Engineer: A tryptophan juts out just ahead of the active-site cysteines of our target, a thioredoxin from Planctomycetales. We start from a helical minibinder of 93 residues.

Target: MNAINVNGTNFKEQVELANGPVLVDFWAPWCGPCRAMTGVVDEVAEAMDGQARVVKANVDETGSAAARYGIQAIPAFLVLEGGEVKERLTGVVTRETILDALRAHLSS

Starting binder: MSRRRRRRLRRKFERAMRYVRKILRHFERNPELAENAVTLRMAYRNIAELQFIVDPEEGVESLRALLKSLRRRYGKRNRRVRRYIRKAERILR

Predicted complex (target, then binder):
Amino acid sequence: MNAINVNGTNFKEQVELANGPVLVDFWAPWCGPCRAMTGVVDEVAEAMDGQARVVKANVDETGSAAARYGIQAIPAFLVLEGGEVKERLTGVVTRETILDALRAHLSS
Amino acid sequence: MSRRRRRRLRRKFERAMRYVRKILRHFERNPELAENAVTLRMAYRNIAELQFIVDPEEGVESLRALLKSLRRRYGKRNRRVRRYIRKAERILR
């Protein structure tokens, strides 16, 4: 399962109101390092299928979401649960780093 | 990459980025576009202060991607922004 693309109309429903942890990949087409991360994010989405939702938020299309969460540089990754930030990763990170961040917040 | 080619590429990049700054200022001066300025400023810094410094050719490609994104979002809706985009694109081609 690939990561879900979100925009300003569905960010709240898909991310903030989702049950369980959500990984949000903040990216943009003009961000070279973000483009290099696409495969990693898709691998994370596949590995976490059924356990955590993985979404891609193009900062050019998601309204104020990046600003609301204090995103000042991309790529950036948030683990959210119930609209609350549980983990914040900035810059290029490994697949294992992202998976560890998500797994720390799986089910209780 | 040769010293002369690097210097020419930087000159083109800097000229085109001046038009991106003009778009940013336009967004900042118009309350209805103020949130758009936040994202554009992020893009400006990422491309100019990080990507171009690390790899000038990648920085130019990222600038082309930014201009394409701006054209898609504002090219039909704002004559001033469209004009600045066209000027920047011409410099890069």

How do they meet?

Analyst: The binder's second and third helices surround that tryptophan, the target's Trp30, and reach its neighbours from Pro29 to Arg35, Val59 to Ser64 and Ile71 to Ile74. Every structure and every effect on binding here is a computer prediction, not a measurement.

Engineer: The start is our running best, and all changes are to the binder. Would M42R+N46S be preferred for engaging the target?

Analyst: No, the start is predicted to bind far better. In the binder's second helix, Met42 lies against the target's Trp30, Gln72, Ala73 and Ile74, while Asn46 touches Trp30 and hydrogen-bonds to the Ile74 backbone. Arg42 only grazes Ile71, and Ser46 only grazes Trp30. A charge probably suits this largely nonpolar patch poorly, and serine looks too short for the bond.

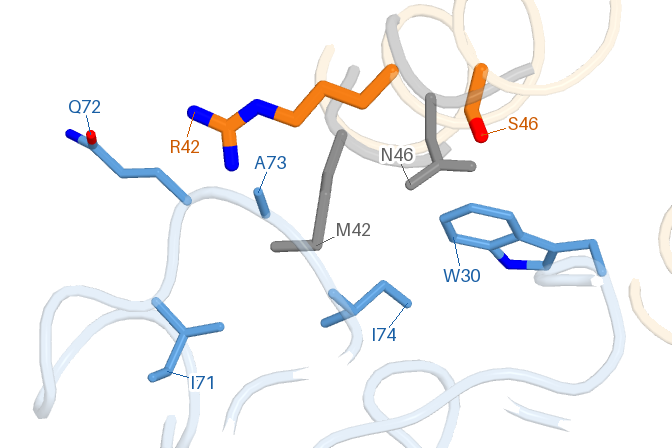
M42R+N46S near the target's Trp30 and Ile71 to Ile74, with old side chains gray, new ones orange and target residues blue. The close-ups each come from a single predicted structure, whose polar contacts are dashed; the description keeps to bonds found in a majority of the models.

Engineer: Should Q51R+S62Y+A65R be avoided?

Analyst: Yes, predicted binding drops sharply. The binder's Gln51 normally hydrogen-bonds to the target's backbone at Trp30 and Gly32. On the binder's third helix, Ser62 also bonds to the Trp30 backbone, and Ala65 rests against the target's Pro29 and Trp30. The larger replacements may crowd this loop, but no reliable complex emerges to show it.

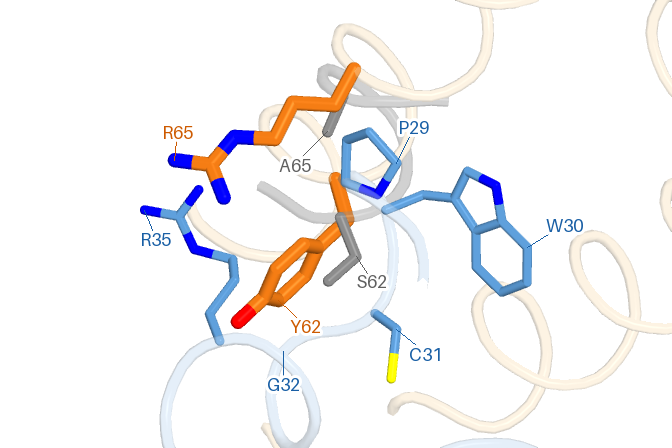
S62Y+A65R beside the target's Pro29 to Gly32 and Arg35.

Engineer: If Q51L+S62N+R73E were the only difference from the running best, would binding remain the same?

Analyst: No, it is expected to fall steeply, and the binder's placement becomes uncertain. Leucine's side chain cannot make Gln51's hydrogen bonds, and asparagine outgrows Ser62. The binder's Arg73 forms a salt bridge with the target's Asp60, which glutamate would probably repel. Any of these could contribute.

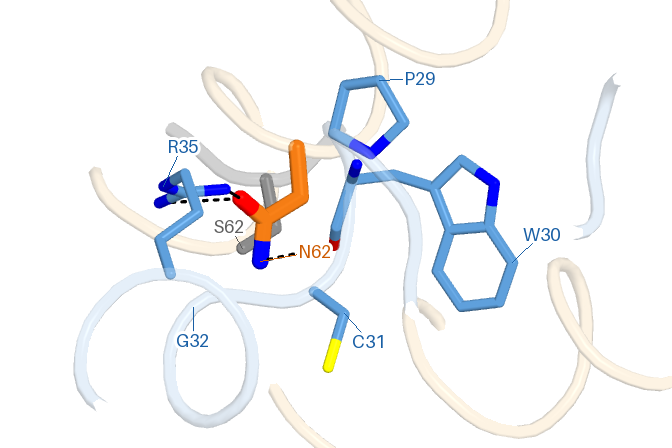
S62N beside the target's Pro29 to Gly32 and Arg35.

Engineer: Does E35V+R73V show enhanced affinity over the running best?

Analyst: No, modelled affinity is diminished. The binder's Glu35, in the second helix, only brushes the target's Ser64, whereas Arg73 pairs with Asp60. Neither valine keeps a lasting contact. The lost salt bridge is the likelier cost, though it isn't isolated.

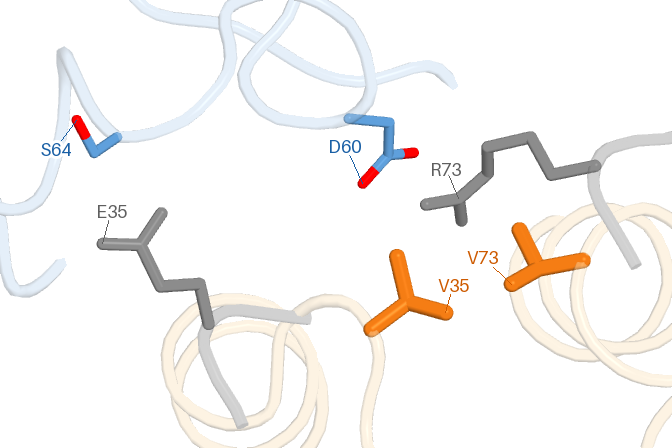
E35V+R73V with the target's Asp60 and Ser64.

Engineer: Would A43M+S62V+S69K be preferred?

Analyst: No, the running best is predicted to bind much better. The binder's Ala43 and Ser62 both touch the target's Trp30, and its Ser69 hydrogen-bonds to the target's Asp60. The variant has no dependable placement, so I can only suggest that added bulk and the loss of Ser62's hydroxyl spoil the fit.

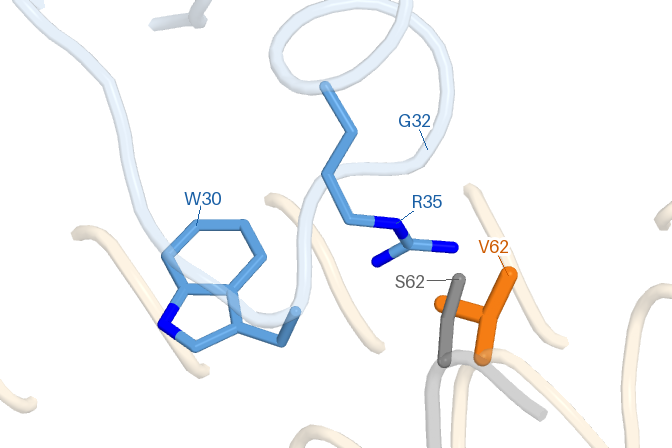
S62V laid onto the earlier design's pose, near the target's Trp30, Gly32 and Arg35.

Engineer: Should we avoid Q51S+S62H+L66N?

Analyst: Yes, computed binding drops a long way, with no trustworthy arrangement. Both Gln51 and Ser62, the binder's links to the target's Trp30 backbone, are replaced. Leu66, a nonpolar third-helix neighbour of the tryptophan, turns polar too, which plausibly makes a poorer wall for its ring.

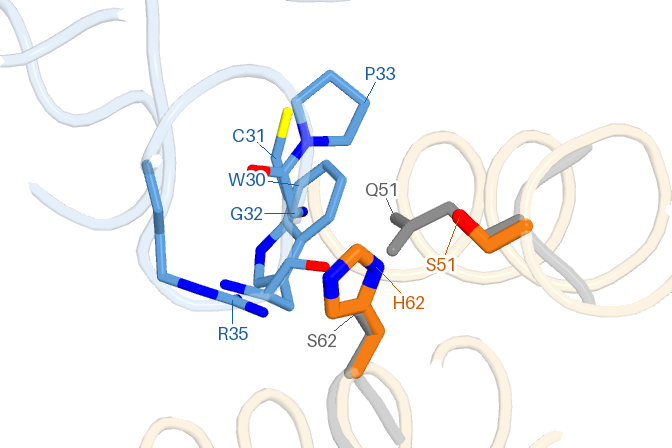
Q51S+S62H laid onto the earlier design's pose, near the target's Trp30 to Pro33 and Arg35.

Engineer: With only A43M+N46Q, would binding stay the same?

Analyst: No, it is predicted to decrease greatly. The binder's Met43 still touches the target's Trp30, and Gln46 keeps the Ile74 backbone bond while adding contact with Ala73 and Ile74. But the binder's unchanged Gln51 loses its bonds to Trp30 and Gly32 and its contact with Pro33. Extra bulk may shift the binder, so a good local fit can be costly elsewhere.

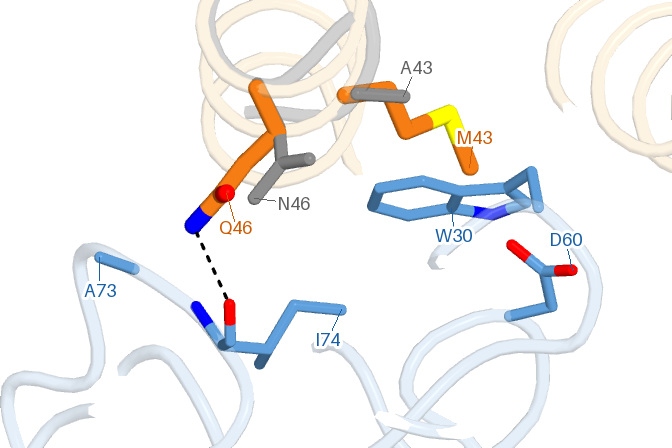
A43M+N46Q with the target's Trp30, Asp60, Ala73 and Ile74.

Engineer: Is affinity enhanced with E35F+A65Q+S69K?

Analyst: No, expected affinity is greatly diminished. The binder gains an aromatic ring near the target's Ser64, a polar group facing Pro29 and Trp30, and a lysine in place of the serine bonded to Asp60. Without a credible complex, contacts cannot say which matters.

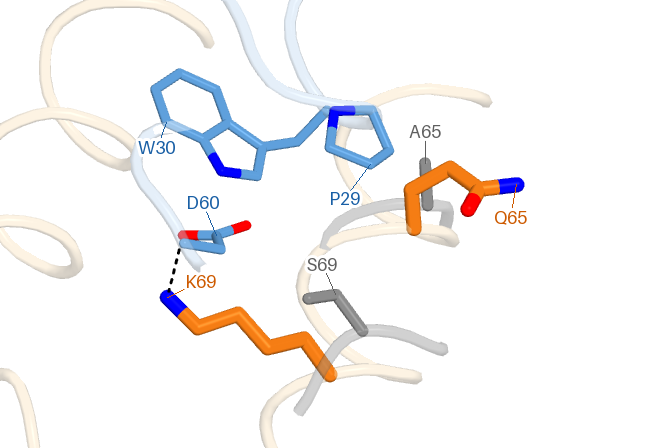
A65Q+S69K with the target's Pro29, Trp30 and Asp60.

Engineer: Would A43L+S62L+L66F engage the target better?

Analyst: No, the predictions strongly favor the running best and cannot place this variant reliably. All these binder positions line the target's Trp30. Nonpolar groups generally suit tryptophan, but enlarging them together probably overfills the pocket, and Leu62 has no hydroxyl for the backbone bond.

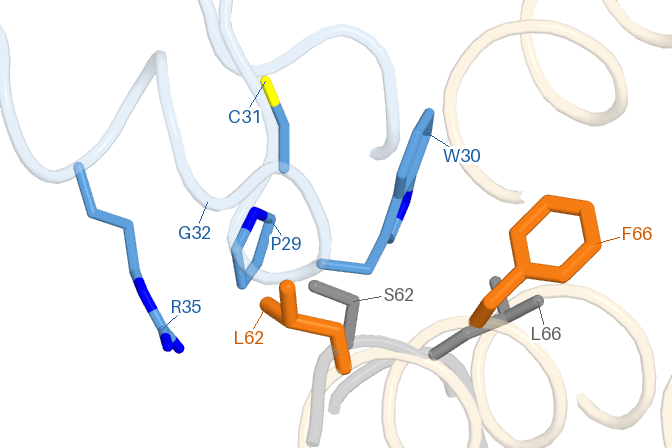
S62L+L66F beside the target's Pro29 to Gly32 and Arg35.

Engineer: Should E35S+I47F+R73N be avoided?

Analyst: Yes, modelled binding drops heavily. The binder's Ser35 skims the target's Gly63 and Ser64, Phe47 touches Trp30 as lightly as Ile47 does, and Asn73 reduces the Asp60 salt bridge to a glancing contact. The binder's Thr39 gains a bond to the target's Val59 backbone, but Met42 leaves Trp30 and Gln51 loses its backbone bonds, suggesting a wider shift.

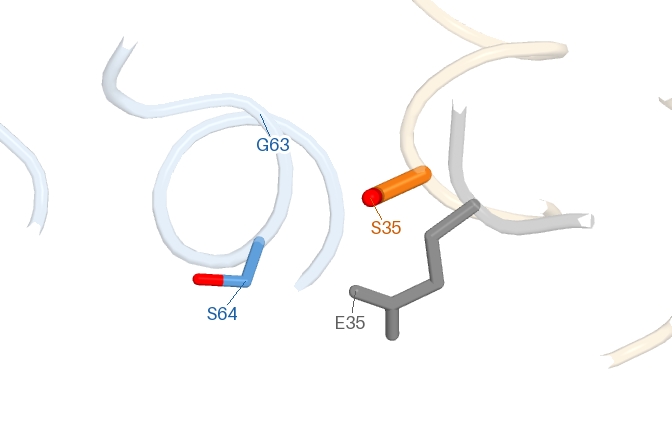
E35S with the target's Gly63 and Ser64.

Engineer: If E61K+A65L were the only difference, would binding remain the same?

Analyst: No, it is predicted to increase, and this becomes the running best. The binder's Leu65 meets the target's Pro29 and Trp30 as alanine does, probably covering more of their rings. The binder's Glu61 has no lasting contact, and Lys61 sits near the target's Arg35, a like charge. That makes leucine the more plausible source of the gain, though neither is tested alone.

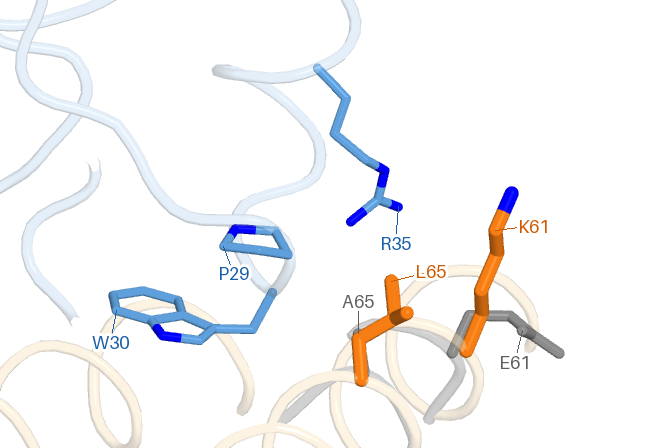
E61K+A65L with the target's Pro29, Trp30 and Arg35.

Engineer: Does S69K+R72Y enhance affinity over that new running best?

Analyst: No, computed affinity is diminished. The binder's Lys69 turns a hydrogen bond with the target's Asp60 into a salt bridge, but Arg73 loses its own bridge and bonds to the Asp60 backbone instead, so they may be competing. Tyr72 gives up the binder's Arg72 bridge to the target's Glu61, and Leu65 slips off the target's Pro29.

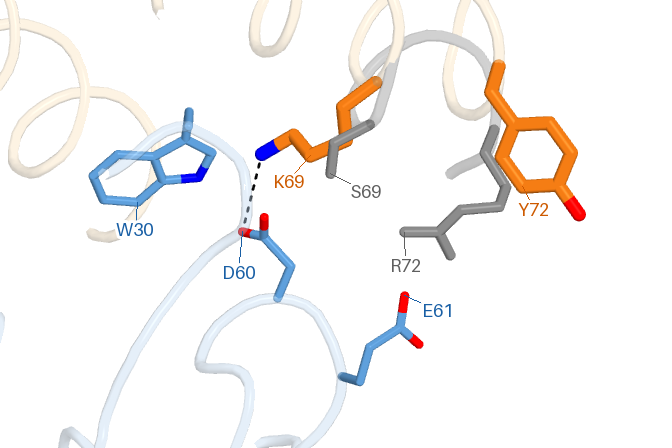
S69K+R72Y with the target's Trp30, Asp60 and Glu61.

Engineer: Would A43P+N46D+K61F be preferred?

Analyst: No, the running best is expected to bind far better, and the variant finds no convincing position. Proline likely distorts the binder's second helix beside the target's Trp30, and aspartate lacks the hydrogen-bond donor that asparagine can offer the Ile74 backbone. Phe61 removes the like charge near Arg35, but any benefit is hidden.

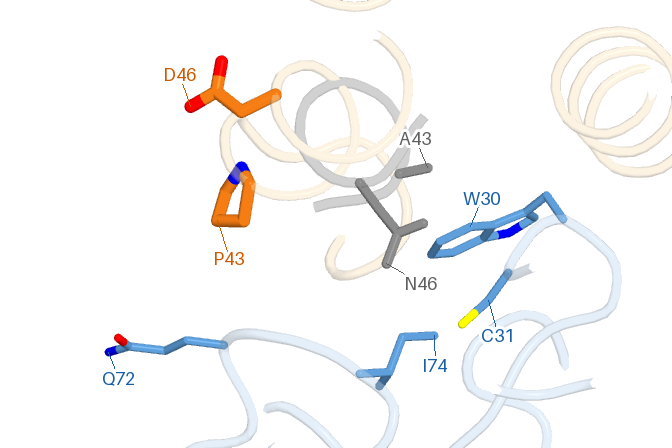
A43P+N46D laid onto the earlier design's pose, near the target's Trp30, Cys31, Gln72 and Ile74.

Engineer: Should E35D+N46E+L66A be avoided?

Analyst: Yes, predicted binding falls sharply. The binder's Glu46 loses the bond to the target's Ile74 and merely grazes the site, again suggesting that a donor is needed. Asp35 loses contact with Ser64, and Ala66 still meets Trp30 but offers less surface. The binder's Met42 also lets go of Trp30 and Ile74.

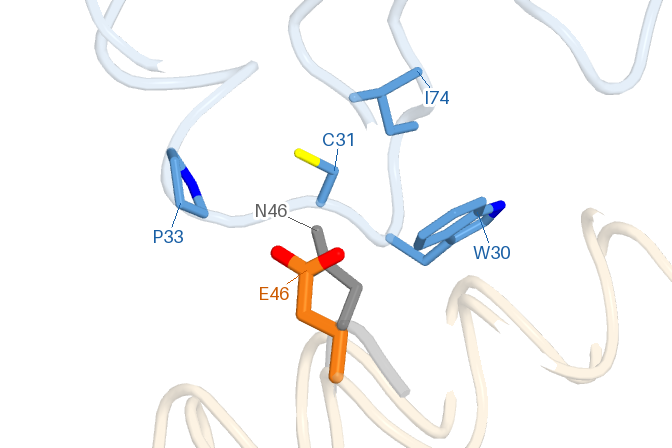
N46E with the target's Trp30, Cys31, Pro33 and Ile74.

Engineer: Would binding stay the same with just E58Q+L65N?

Analyst: No, a large decrease is predicted. On the binder's third helix, Glu58 pairs with the target's Arg35, while neutral Gln58 only brushes Gly32. Asn65 trades contact with the Pro29 and Trp30 rings for a bond to the Pro29 backbone, and the binder's Arg73 gains one to the Asp60 backbone. Those bonds apparently cannot repay the lost charge pair and nonpolar cover.

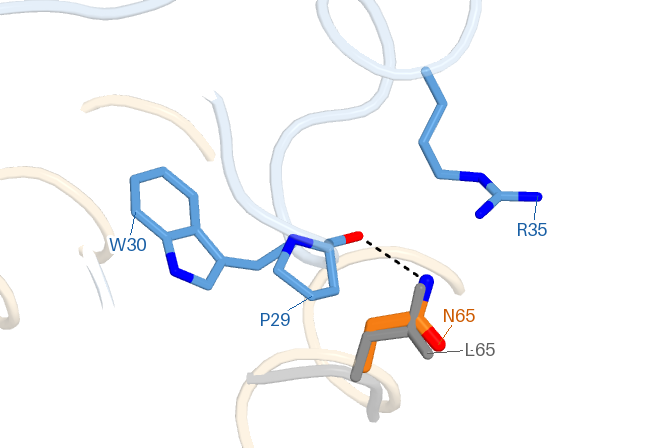
L65N with the target's Pro29, Trp30 and Arg35.

Engineer: Does R6Y+T39I+N46Q show enhanced affinity?

Analyst: Yes, predicted affinity is enhanced, and these changes are carried forward. In the binder's second helix, Thr39 only skims the target's Trp30, Val59 and Asp60, whereas Ile39 settles against Val59, a nonpolar match. Gln46 keeps the Ile74 backbone bond and leans on Ala73 rather than Trp30. Position 6, in the first helix, stays clear of the target. Credit cannot be divided, but Gln46 is evidently tolerated here, which points to Met43 or the different background in its earlier loss.

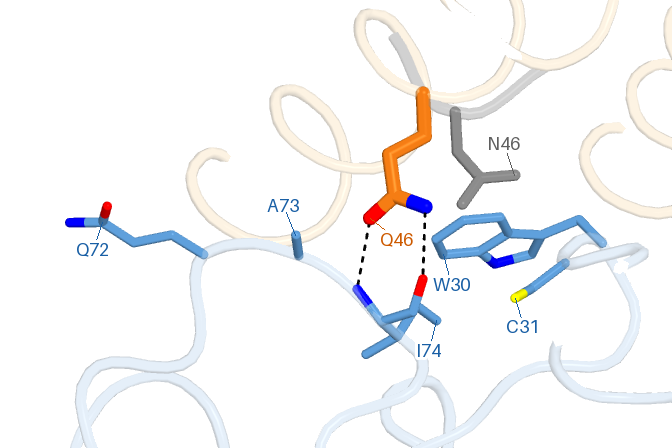
N46Q with the target's Trp30, Cys31 and Gln72 to Ile74.

Engineer: Would K12L+N36A+D55N be preferred over that design?

Analyst: No, neither is predicted to bind better, so the running best stays. These binder positions, in the first helix, second helix and a loop, hold no lasting target contact before or after. The binder's Met42 loses the target's Ile71 and Gln51 loses its Trp30 bond, without evident cost.

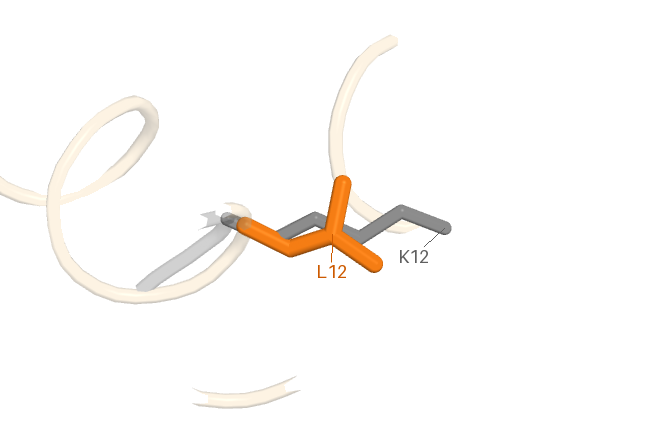
K12L, with no target residue close enough to be drawn.

Engineer: Should Y44H+E58D+I85V be avoided?

Analyst: Not necessarily; it is computed to be neutral, and isn't kept. The binder's Asp58 preserves the salt bridge to the target's Arg35, suggesting that charge matters more than length there. Positions 44 and 85 stay off the target, and the binder's Gln46 shifts from the target's Ala73 to Trp30.

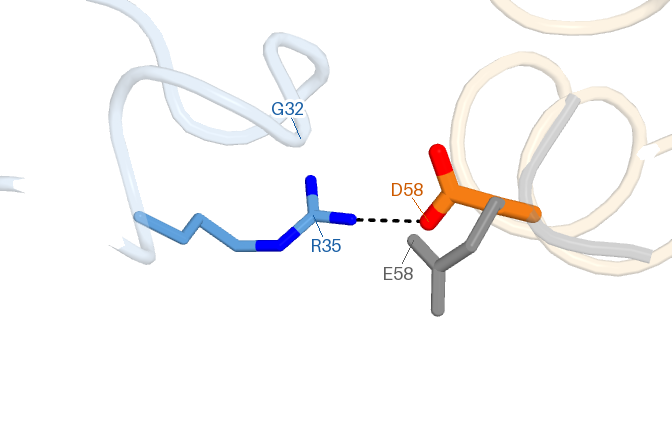
E58D with the target's Gly32 and Arg35.

Engineer: If R18K+I53P+V54E were the only difference, would binding remain the same?

Analyst: Yes, it is expected to stay about the same, and the running best stands. None of these binder positions engages the target, and Gln46 merely adds contact with the target's Trp30. The proline is perhaps tolerated because it falls near the end of the second helix.

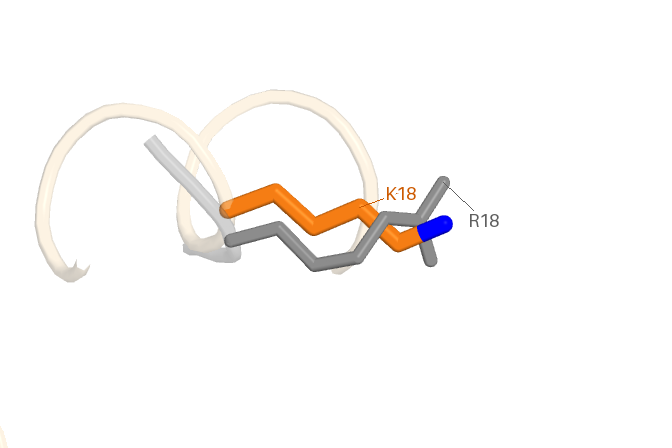
R18K, with no target residue close enough to be drawn.

Engineer: Which design comes out best overall?

Analyst: The one carrying R6Y+T39I+N46Q+E61K+A65L, predicted to bind far better than the start, with a confidently modelled interface.

Final binder: MSRRRYRRLRRKFERAMRYVRKILRHFERNPELAENAVILRMAYRQIAELQFIVDPEEGVKSLRLLLKSLRRRYGKRNRRVRRYIRKAERILR

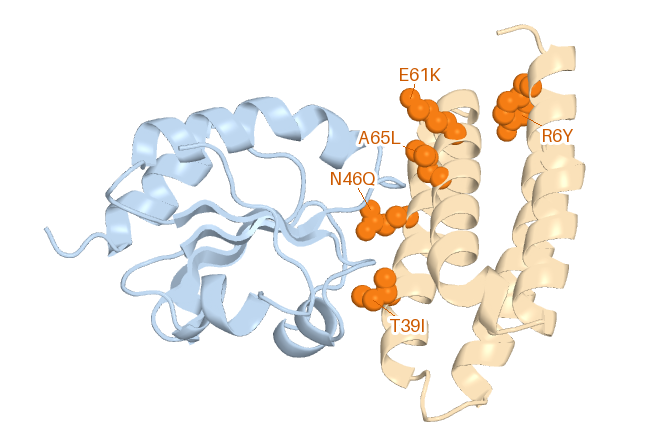
The whole final complex, with the target pale blue, the binder pale orange and side chains that differ from the start as orange spheres.

Engineer: What does this target want from a binder?

Analyst: Changes come in groups, so single-position preferences are inferences. The predictions favor a snug nonpolar pocket for the target's Trp30, built from the binder's Met42, Ala43, Ile47, Leu65 and Leu66, with Ile39 against the target's Val59. They favor hydrogen bonds to exposed target backbone: an amide at binder position 46 for Ile74, Gln51 for Trp30 and Gly32, and the small Ser62 for Trp30.

Around that core, they favor an acid at binder position 58 facing the target's Arg35, and the binder's Ser69, Arg73 and Arg72 facing the target's Asp60 and Glu61. They disfavor variants that enlarge binder positions 43 or 62, put a charge at 42 or an acid at 46, make 65 or 66 polar, or give up those salt bridges. Changes confined to positions away from the interface make little predicted difference.